# A nanobody on the helical face of an HPt domain

The surface this nanobody covers is a largely helical patch on an HPt domain-containing protein from Polaribacter reichenbachii. Methionine, valine and phenylalanine side chains make its middle hydrophobic, with lysines and other polar residues around them.

Target sequence: MCRGNKESILKMVEVFIDQIPKFINELNTAFSDNDLLKIKNEVHKIKPTVHFFGAFKLKEQLLVIDGKTVNELGEIDLKHIIKNINFYASEVINELKTDYKIN

Starting nanobody: QVQLVESGGGLVQAGGSLRLSCAASGYTFNIILIGWYRQAPGKERELVAGIFLFSGSTYYADSVKGRFTISRDNAKNTVYLQMNSLKPEDTAVYYCAALRRLGRLSLYWGQGTQVTVSS

A model of the two together, with the target as the first chain:
Amino acid sequence: MCRGNKESILKMVEVFIDQIPKFINELNTAFSDNDLLKIKNEVHKIKPTVHFFGAFKLKEQLLVIDGKTVNELGEIDLKHIIKNINFYASEVINELKTDYKIN
Amino acid sequence: QVQLVESGGGLVQAGGSLRLSCAASGYTFNIILIGWYRQAPGKERELVAGIFLFSGSTYYADSVKGRFTISRDNAKNTVYLQMNSLKPEDTAVYYCAALRRLGRLSLYWGQGTQVTVSS
Repeated sequence: MCRGNKESILKMVEVFIDQIPKFINELNTAFSDNDLLKIKNEVHKIKPTVHFFGAFKLKEQLLVIDGKTVNELGEIDLKHIIKNINFYASEVINELKTDYKIN
Repeated sequence: QVQLVESGGGLVQAGGSLRLSCAASGYTFNIILIGWYRQAPGKERELVAGIFLFSGSTYYADSVKGRFTISRDNAKNTVYLQMNSLKPEDTAVYYCAALRRLGRLSLYWGQGTQVTVSS
């Protein structure tokens, strides 16, 4: 039995959206620290959330990282991939805020 | 549809503990977040705790941090809310809720379980 309450759904959406900035902060910190294992772990952790949301461009960038070993990550243009992740994550946040009229 | 069935509510003295359960059944794929709302008489429902099903990350409202713990048993499709150090202000109907994506984000509710904390 679904008793839709717009205010209640908005709070859960806000809680859900807040995961994305937290992921981005952890990812950028791990990149600054050259912690390749942490980068891979953070990507692995957020991947199912991004998949359910259908953010295909963001998902594609995450899969580049998730599909490589730690050694392989040291051999790719990781800076560029991290930059793309930051950009597409920002787009996802903006789309959600617009769709649910937040801010 | 998703069906959510809460259990574990009751009457308890201040300082006591209760453990709520929320069993999810039916068409449960694409659930992102399961949480507990509560509604005291004359007040609006508030989200008090939530758990993200894939990451395991948790959310707590400030009023319950340190006292309530949300957890999940993946094998049983069940989410638990351990409520410790209960206060009369925690008295409310507690609702399990699931945020699910099937096209759009939708919120599904259980029927609620009463928690009464006597002073």

Numbering runs sequentially along each chain and follows no antibody scheme. At the start, the binder's CDR1 lies on target Met12, Phe16 and Phe52, its CDR2 spans from Val15 and Gln19 to Pro48, and its CDR3 reaches Ile9, Phe53 and Tyr100. Framework residues help cover target Ser8, Lys11 and Met12. Both chains have a Phe52, so watch which is meant. All structures and binding effects here are computed, not measured at the bench.

Each trial makes replacements in the reference, meaning the best design so far, and is compared with it.

## 1. Phe52Arg/Tyr59Leu

The predicted effect of Phe52Arg/Tyr59Leu on affinity is detrimental. In the reference's CDR2, Phe52 rests on target Val15, Phe16 and Gln19, and Tyr59 on target Val15. The variant cannot be placed with confidence, so there are no new contacts to read. A charge may suit this mostly nonpolar spot poorly, but the two replacements cannot be separated. Neither is kept.

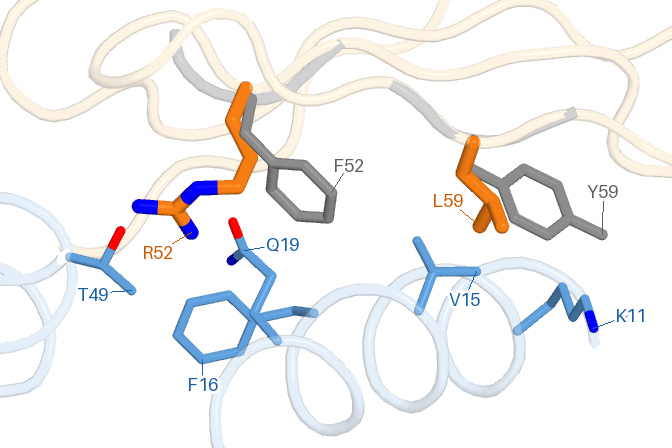
Phe52Arg/Tyr59Leu laid onto the earlier pose, with old side chains gray, new ones orange, and target Lys11, Val15, Phe16, Gln19 and Thr49 blue. Dashes in these pictures mark polar contacts in a single prediction; some don't hold up in repeat predictions, and the text doesn't count them.

## 2. Phe52Tyr

Swap in Phe52Tyr and the nanobody ends up a weaker binder in the prediction. Only a hydroxyl is added to the ring that meets target Val15, Phe16 and Gln19, yet no reliable pose emerges. I infer that the site has little tolerance for the extra length or polarity. The starting design remains the reference.

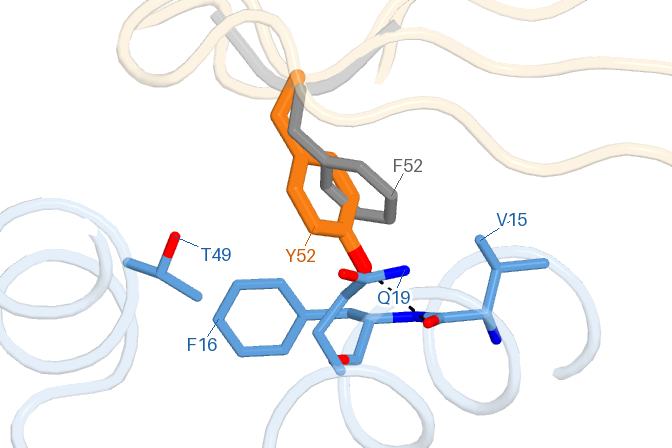
Binder Phe52Tyr with target Val15, Phe16, Gln19 and Thr49.

## 3. Phe54Arg

With Phe54Arg, the binder is expected to bind more tightly. The old CDR2 ring touches target Pro48 and Phe52, while the arginine keeps only Pro48. Elsewhere, binder Tyr59 gains target Lys11, binder Leu105 gains Phe16, and binder Arg101 moves its packing from target Phe53 to Phe52, which binder Asn30 releases.

Arginine can lay its aliphatic stem on a proline while leaving its charge in water, which may suit this edge of the site, though the gain could equally come from the rearrangement. This variant becomes the reference.

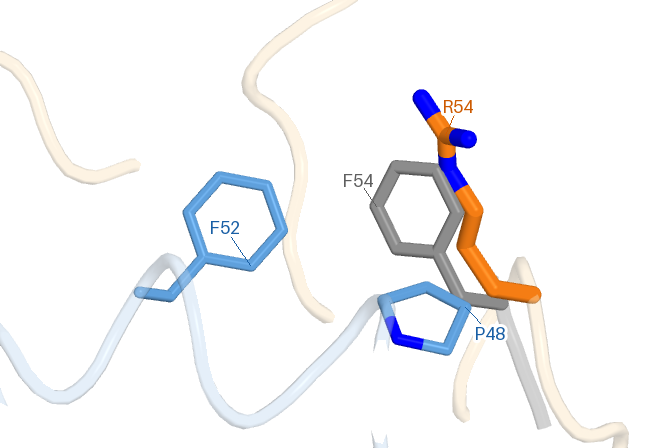
Binder Phe54Arg with target Pro48 and Phe52.

## 4. Ser55Met

Here's my read on Ser55Met: probably a large gain in predicted affinity. The CDR2 serine only grazes target Lys45, whereas methionine reaches Gln19, Ile46 and Thr49. Binder Ile32 and Phe52 also pick up target Thr49, and binder Ser57 forms a hydrogen bond to Gln19, although some packing on target Met12 and Phe16 is lost.

The likely reason is that a longer, nonpolar side chain fills space between the target's helices that serine leaves empty. Met55 is carried forward with Arg54.

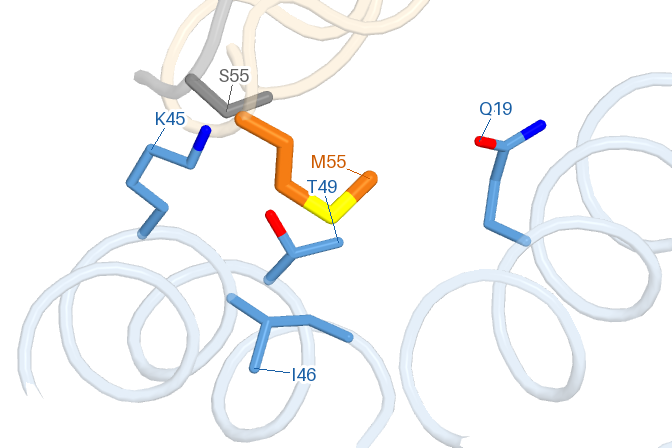
Binder Ser55Met with target Gln19, Lys45, Ile46 and Thr49.

## 5. Tyr59Gly

The computed effect of Tyr59Gly on affinity is strongly detrimental. In the reference, the tyrosine lies against target Lys11 and Val15 and hydrogen-bonds to the lysine. Glycine has no side chain to do either job, and the variant finds no convincing pose. Lost packing and a looser CDR2 backbone could both contribute. Tyr59 stays.

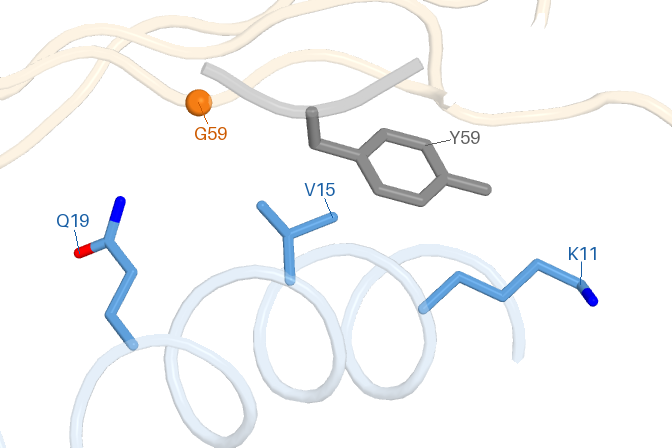
Binder Tyr59Gly with target Lys11, Val15 and Gln19.

## 6. Leu53Thr/Ser57Ala

Swap in Leu53Thr/Ser57Ala and the modelled nanobody comes out a stronger binder. Position 53 in CDR2 makes no lasting contact with the target as either residue. Ala57 gives up the serine's hydrogen bond to target Gln19 and merely brushes it, while framework Leu47 regains target Met12.

These contacts don't really explain the gain, and neither replacement can be credited alone. Both go into the new reference.

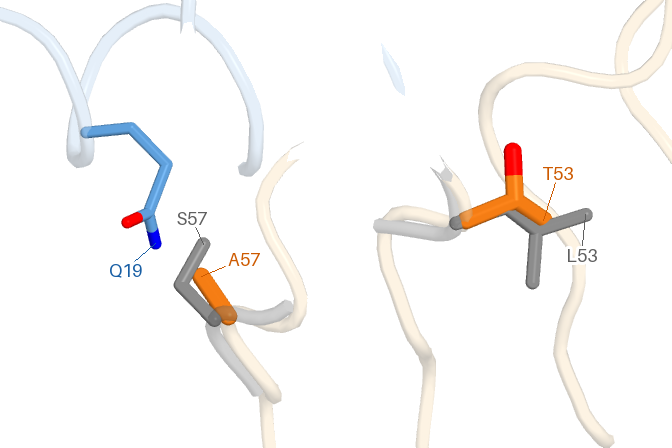
Binder Leu53Thr/Ser57Ala with target Gln19.

## 7. Phe52Leu

With Phe52Leu, the binder is expected to bind less tightly. Leucine holds on to target Val15 and Phe16 but misses Gln19 and Thr49, which the ring reaches. CDR1 picks up some packing, but binder Ile32 loses target Thr49 and binder Tyr59 loses its hydrogen bond to Lys11. Hydrophobicity alone seems insufficient without the ring's reach and flat shape. The reference is unchanged.

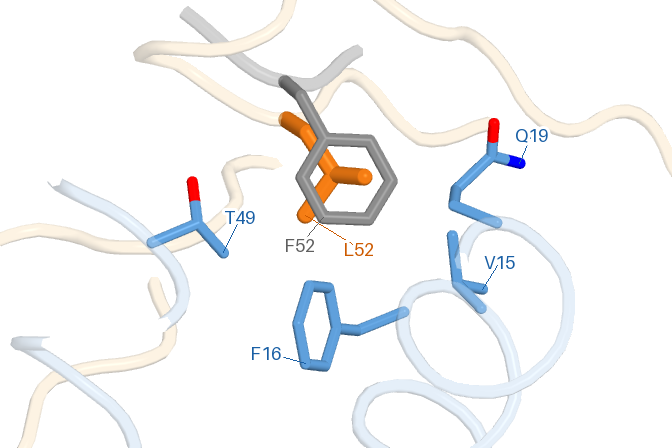
Binder Phe52Leu with target Val15, Phe16, Gln19 and Thr49.

## 8. Leu102Gly

My read on Leu102Gly is a large loss in predicted affinity. Neither residue at this CDR3 position keeps steady contact with the target, yet binder Leu99 comes off target Phe52 and Phe53, and binder Ile32 off Thr49. Framework Glu44 also ends up near the like charge of target Glu7.

I suspect an indirect effect, with glycine loosening the loop that presents Leu99. Leu102 is retained.

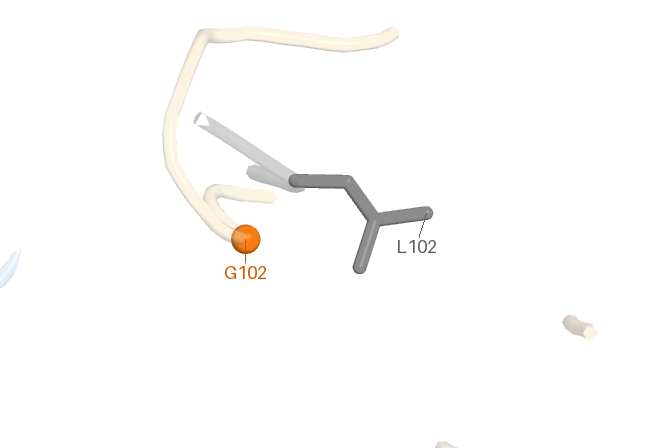
Binder Leu102Gly, with no target residue near enough to draw.

## 9. Gly103Arg

The effect of Gly103Arg on modelled affinity is detrimental. This CDR3 position has no persistent target contact before or after. Binder Leu99 and Leu105 both lose target Phe52, while binder Asn30 gains it and Ile32 trades target Thr49 for Phe53. Glycine permits backbone angles that other residues resist, so arginine may reshape the loop. It is not carried forward.

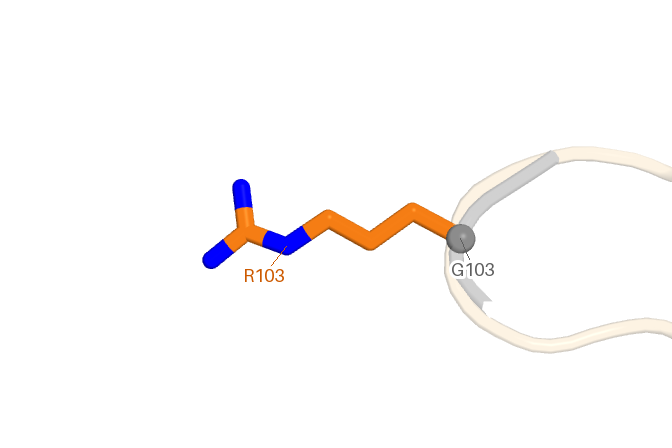
Binder Gly103Arg, with no target residue within drawing distance.

## 10. Leu99Pro

Put in Leu99Pro and the prediction is a weaker binder. This CDR3 leucine bridges target Met12, Phe52 and Phe53, and proline keeps only Phe52. The pose shifts: binder Phe52 now meets target Met12 and Phe53, while framework Tyr37 loses Met12 and its hydrogen bond to the backbone of target Ser8.

Proline's shorter reach and its constrained backbone are both plausible causes. The reference keeps Leu99.

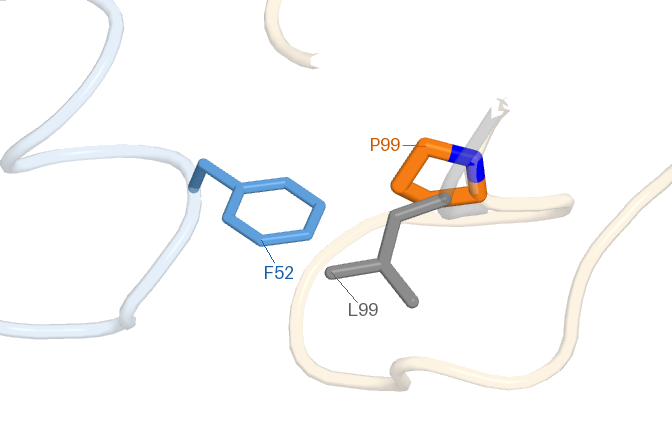
Binder Leu99Pro with target Phe52, the old binder laid onto the new pose.

## 11. Leu33Ile/Leu99Pro

With Leu33Ile/Leu99Pro, the binder is expected to bind far less tightly. In CDR1, Ile33 keeps the leucine's contact with target Met12 and adds target Phe52. Pro99 touches both of those but lacks the leucine's hold on Phe53. The pose shifts again, framework Tyr37 and Leu47 leave Met12, and Tyr37 exchanges its bond to the target Ser8 backbone for another hydrogen bond to that residue.

Since this fares worse than Leu99Pro alone, the β-branched isoleucine seems to add a cost, at least alongside proline. Neither is kept.

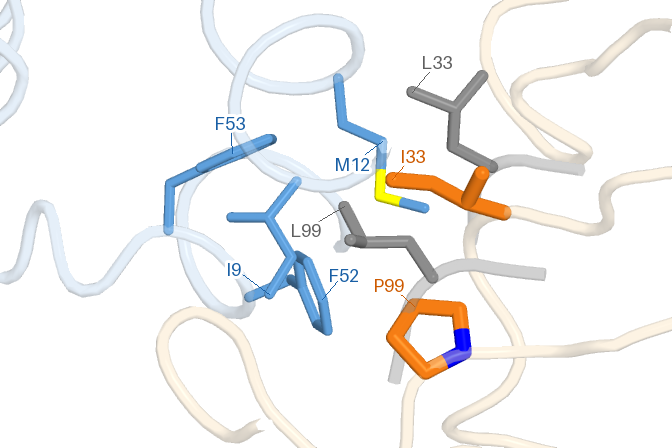
Binder Leu33Ile/Leu99Pro with target Ile9, Met12, Phe52 and Phe53.

## 12. Leu33Ala

Here's my read on Leu33Ala: probably a large drop in computed affinity. Leucine sits against target Met12, which alanine hardly reaches. Binder Tyr37 loses Met12 too, binder Phe52 loses Gln19, and the hydrogen bond from Tyr59 to target Lys11 disappears. New CDR2 packing elsewhere apparently does not compensate.

Leu33 probably both covers the methionine and helps seat its own neighbours, and it stays.

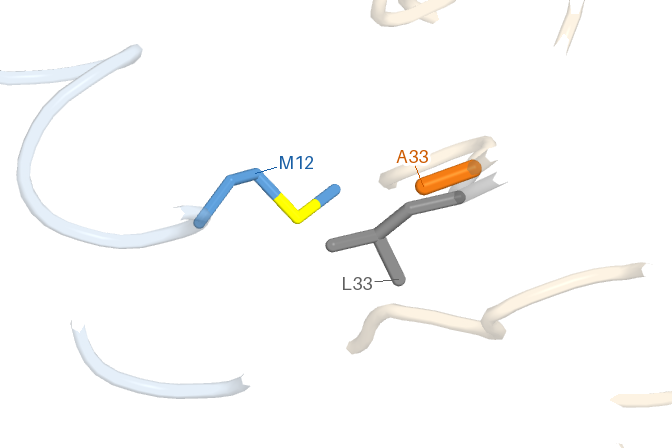
Binder Leu33Ala with target Met12.

## 13. Ser106Gly

No real effect on affinity is expected from Ser106Gly. Either residue at this CDR3 position only skims target Ile9, so the hydroxyl appears to contribute little. Binder Ile32 loses target Thr49 and binder Glu44 approaches target Glu7, as with Leu102Gly, which suggests that those changes alone do not explain that earlier loss. The reference stands.

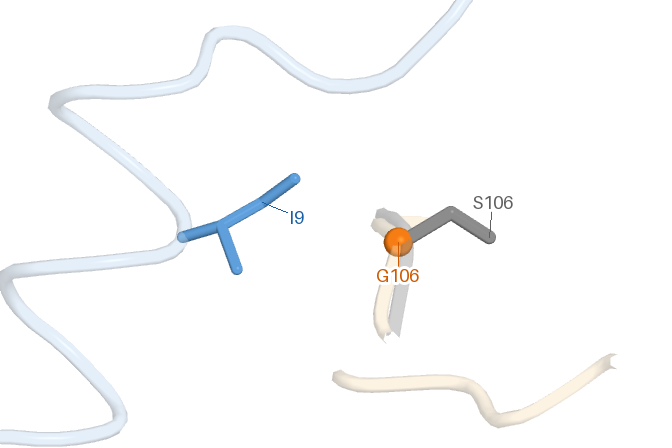
Binder Ser106Gly with target Ile9.

## 14. Met55Leu

Swap in Met55Leu and the nanobody is predicted to bind much like the reference. Leucine preserves the contacts with target Gln19 and Ile46 and adds Lys45. Taken with the serine comparison, this suggests that the site rewards nonpolar bulk of about this size, with no special need for sulfur. Met55 remains in the reference.

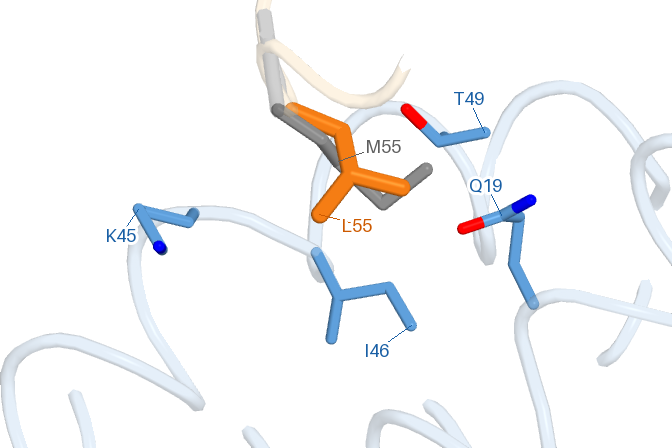
Binder Met55Leu with target Gln19, Lys45, Ile46 and Thr49.

## 15. Leu102Gly/Gly103Arg

With Leu102Gly/Gly103Arg, binding is expected to be less tight. Neither position engages the target steadily, before or after. Binder Leu99 trades target Phe52 for Ile9, binder Ile32 trades Thr49 for Phe53, and binder Tyr59 no longer lies against Lys11.

The penalty is milder than for Leu102Gly alone, so the costs do not add, as might happen if both act through loop shape. The pair is set aside.

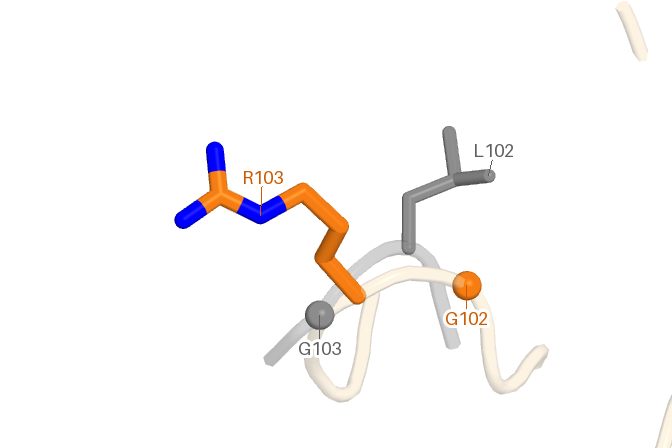
Binder Leu102Gly/Gly103Arg, with no target residue close enough to show.

## 16. Phe52Ser

I read Phe52Ser as a large loss in predicted affinity. The binder's ring spans target Val15, Phe16, Gln19 and Thr49, and with serine there is no trustworthy pose to inspect. A small polar side chain presumably leaves that surface uncovered, which fits its faring worse than leucine. Phenylalanine stays.

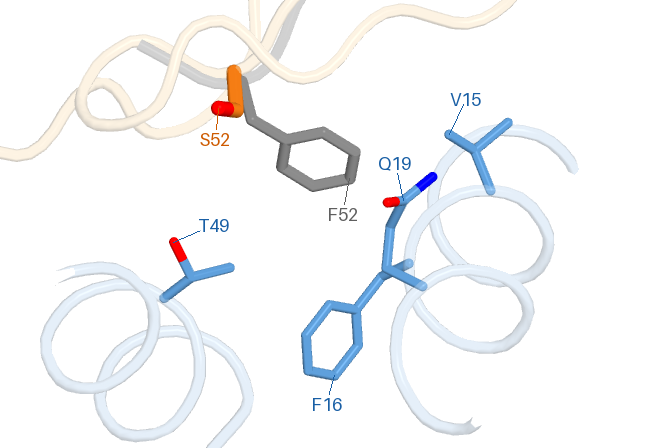
Binder Phe52Ser laid onto the earlier pose, with target Val15, Phe16, Gln19 and Thr49.

## What this target wants from a binder

The best design is the one from trial 6, carrying Leu53Thr/Phe54Arg/Ser55Met/Ser57Ala. It is predicted to bind far better than the start, and its interface is modelled with confidence.

Final nanobody: QVQLVESGGGLVQAGGSLRLSCAASGYTFNIILIGWYRQAPGKERELVAGIFTRMGATYYADSVKGRFTISRDNAKNTVYLQMNSLKPEDTAVYYCAALRRLGRLSLYWGQGTQVTVSS

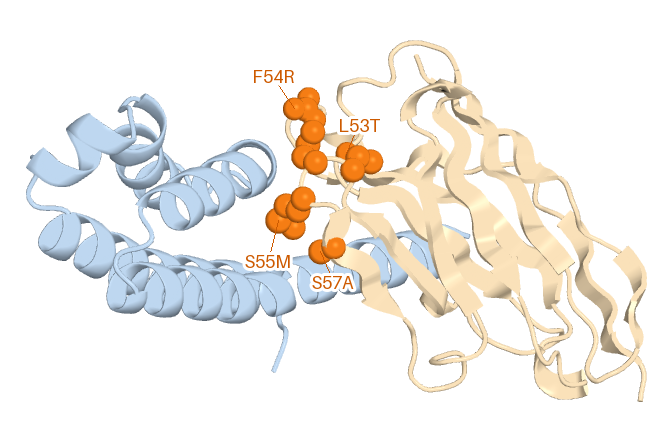
The whole final complex, with the target pale blue, the binder pale orange, and side chains that differ from the start as orange spheres.

The predictions favor broad hydrophobic cover of target Met12, Val15, Phe16, Phe52 and Phe53. On the binder, that means leucines at 33 and 99 over Met12, phenylalanine at 52 across Val15 and Phe16, and tyrosine at 59 to lie along Lys11 and hydrogen-bond to it. They also favor methionine or leucine at binder position 55, reaching target Gln19 and Ile46, and arginine over phenylalanine at 54, beside target Pro48. Binder Thr53 and Ala57 are supported only as a pair.

Binder Ile32, Tyr37, Leu47, Arg101, Leu105, Leu107 and Trp109 complete the modelled interface, though no trial tests them. Of these, Tyr37 and Arg101 hydrogen-bond to the backbone of target Ser8 and Phe52 respectively, and Trp109 to target Asn5.

The predictions argue against a smaller or more polar residue at binder position 52, trimming Leu33 or Tyr59, and proline at 99. They also favor leaving Leu102 and Gly103 in place: neither holds the target directly, but both appear to shape the CDR3 loop that does.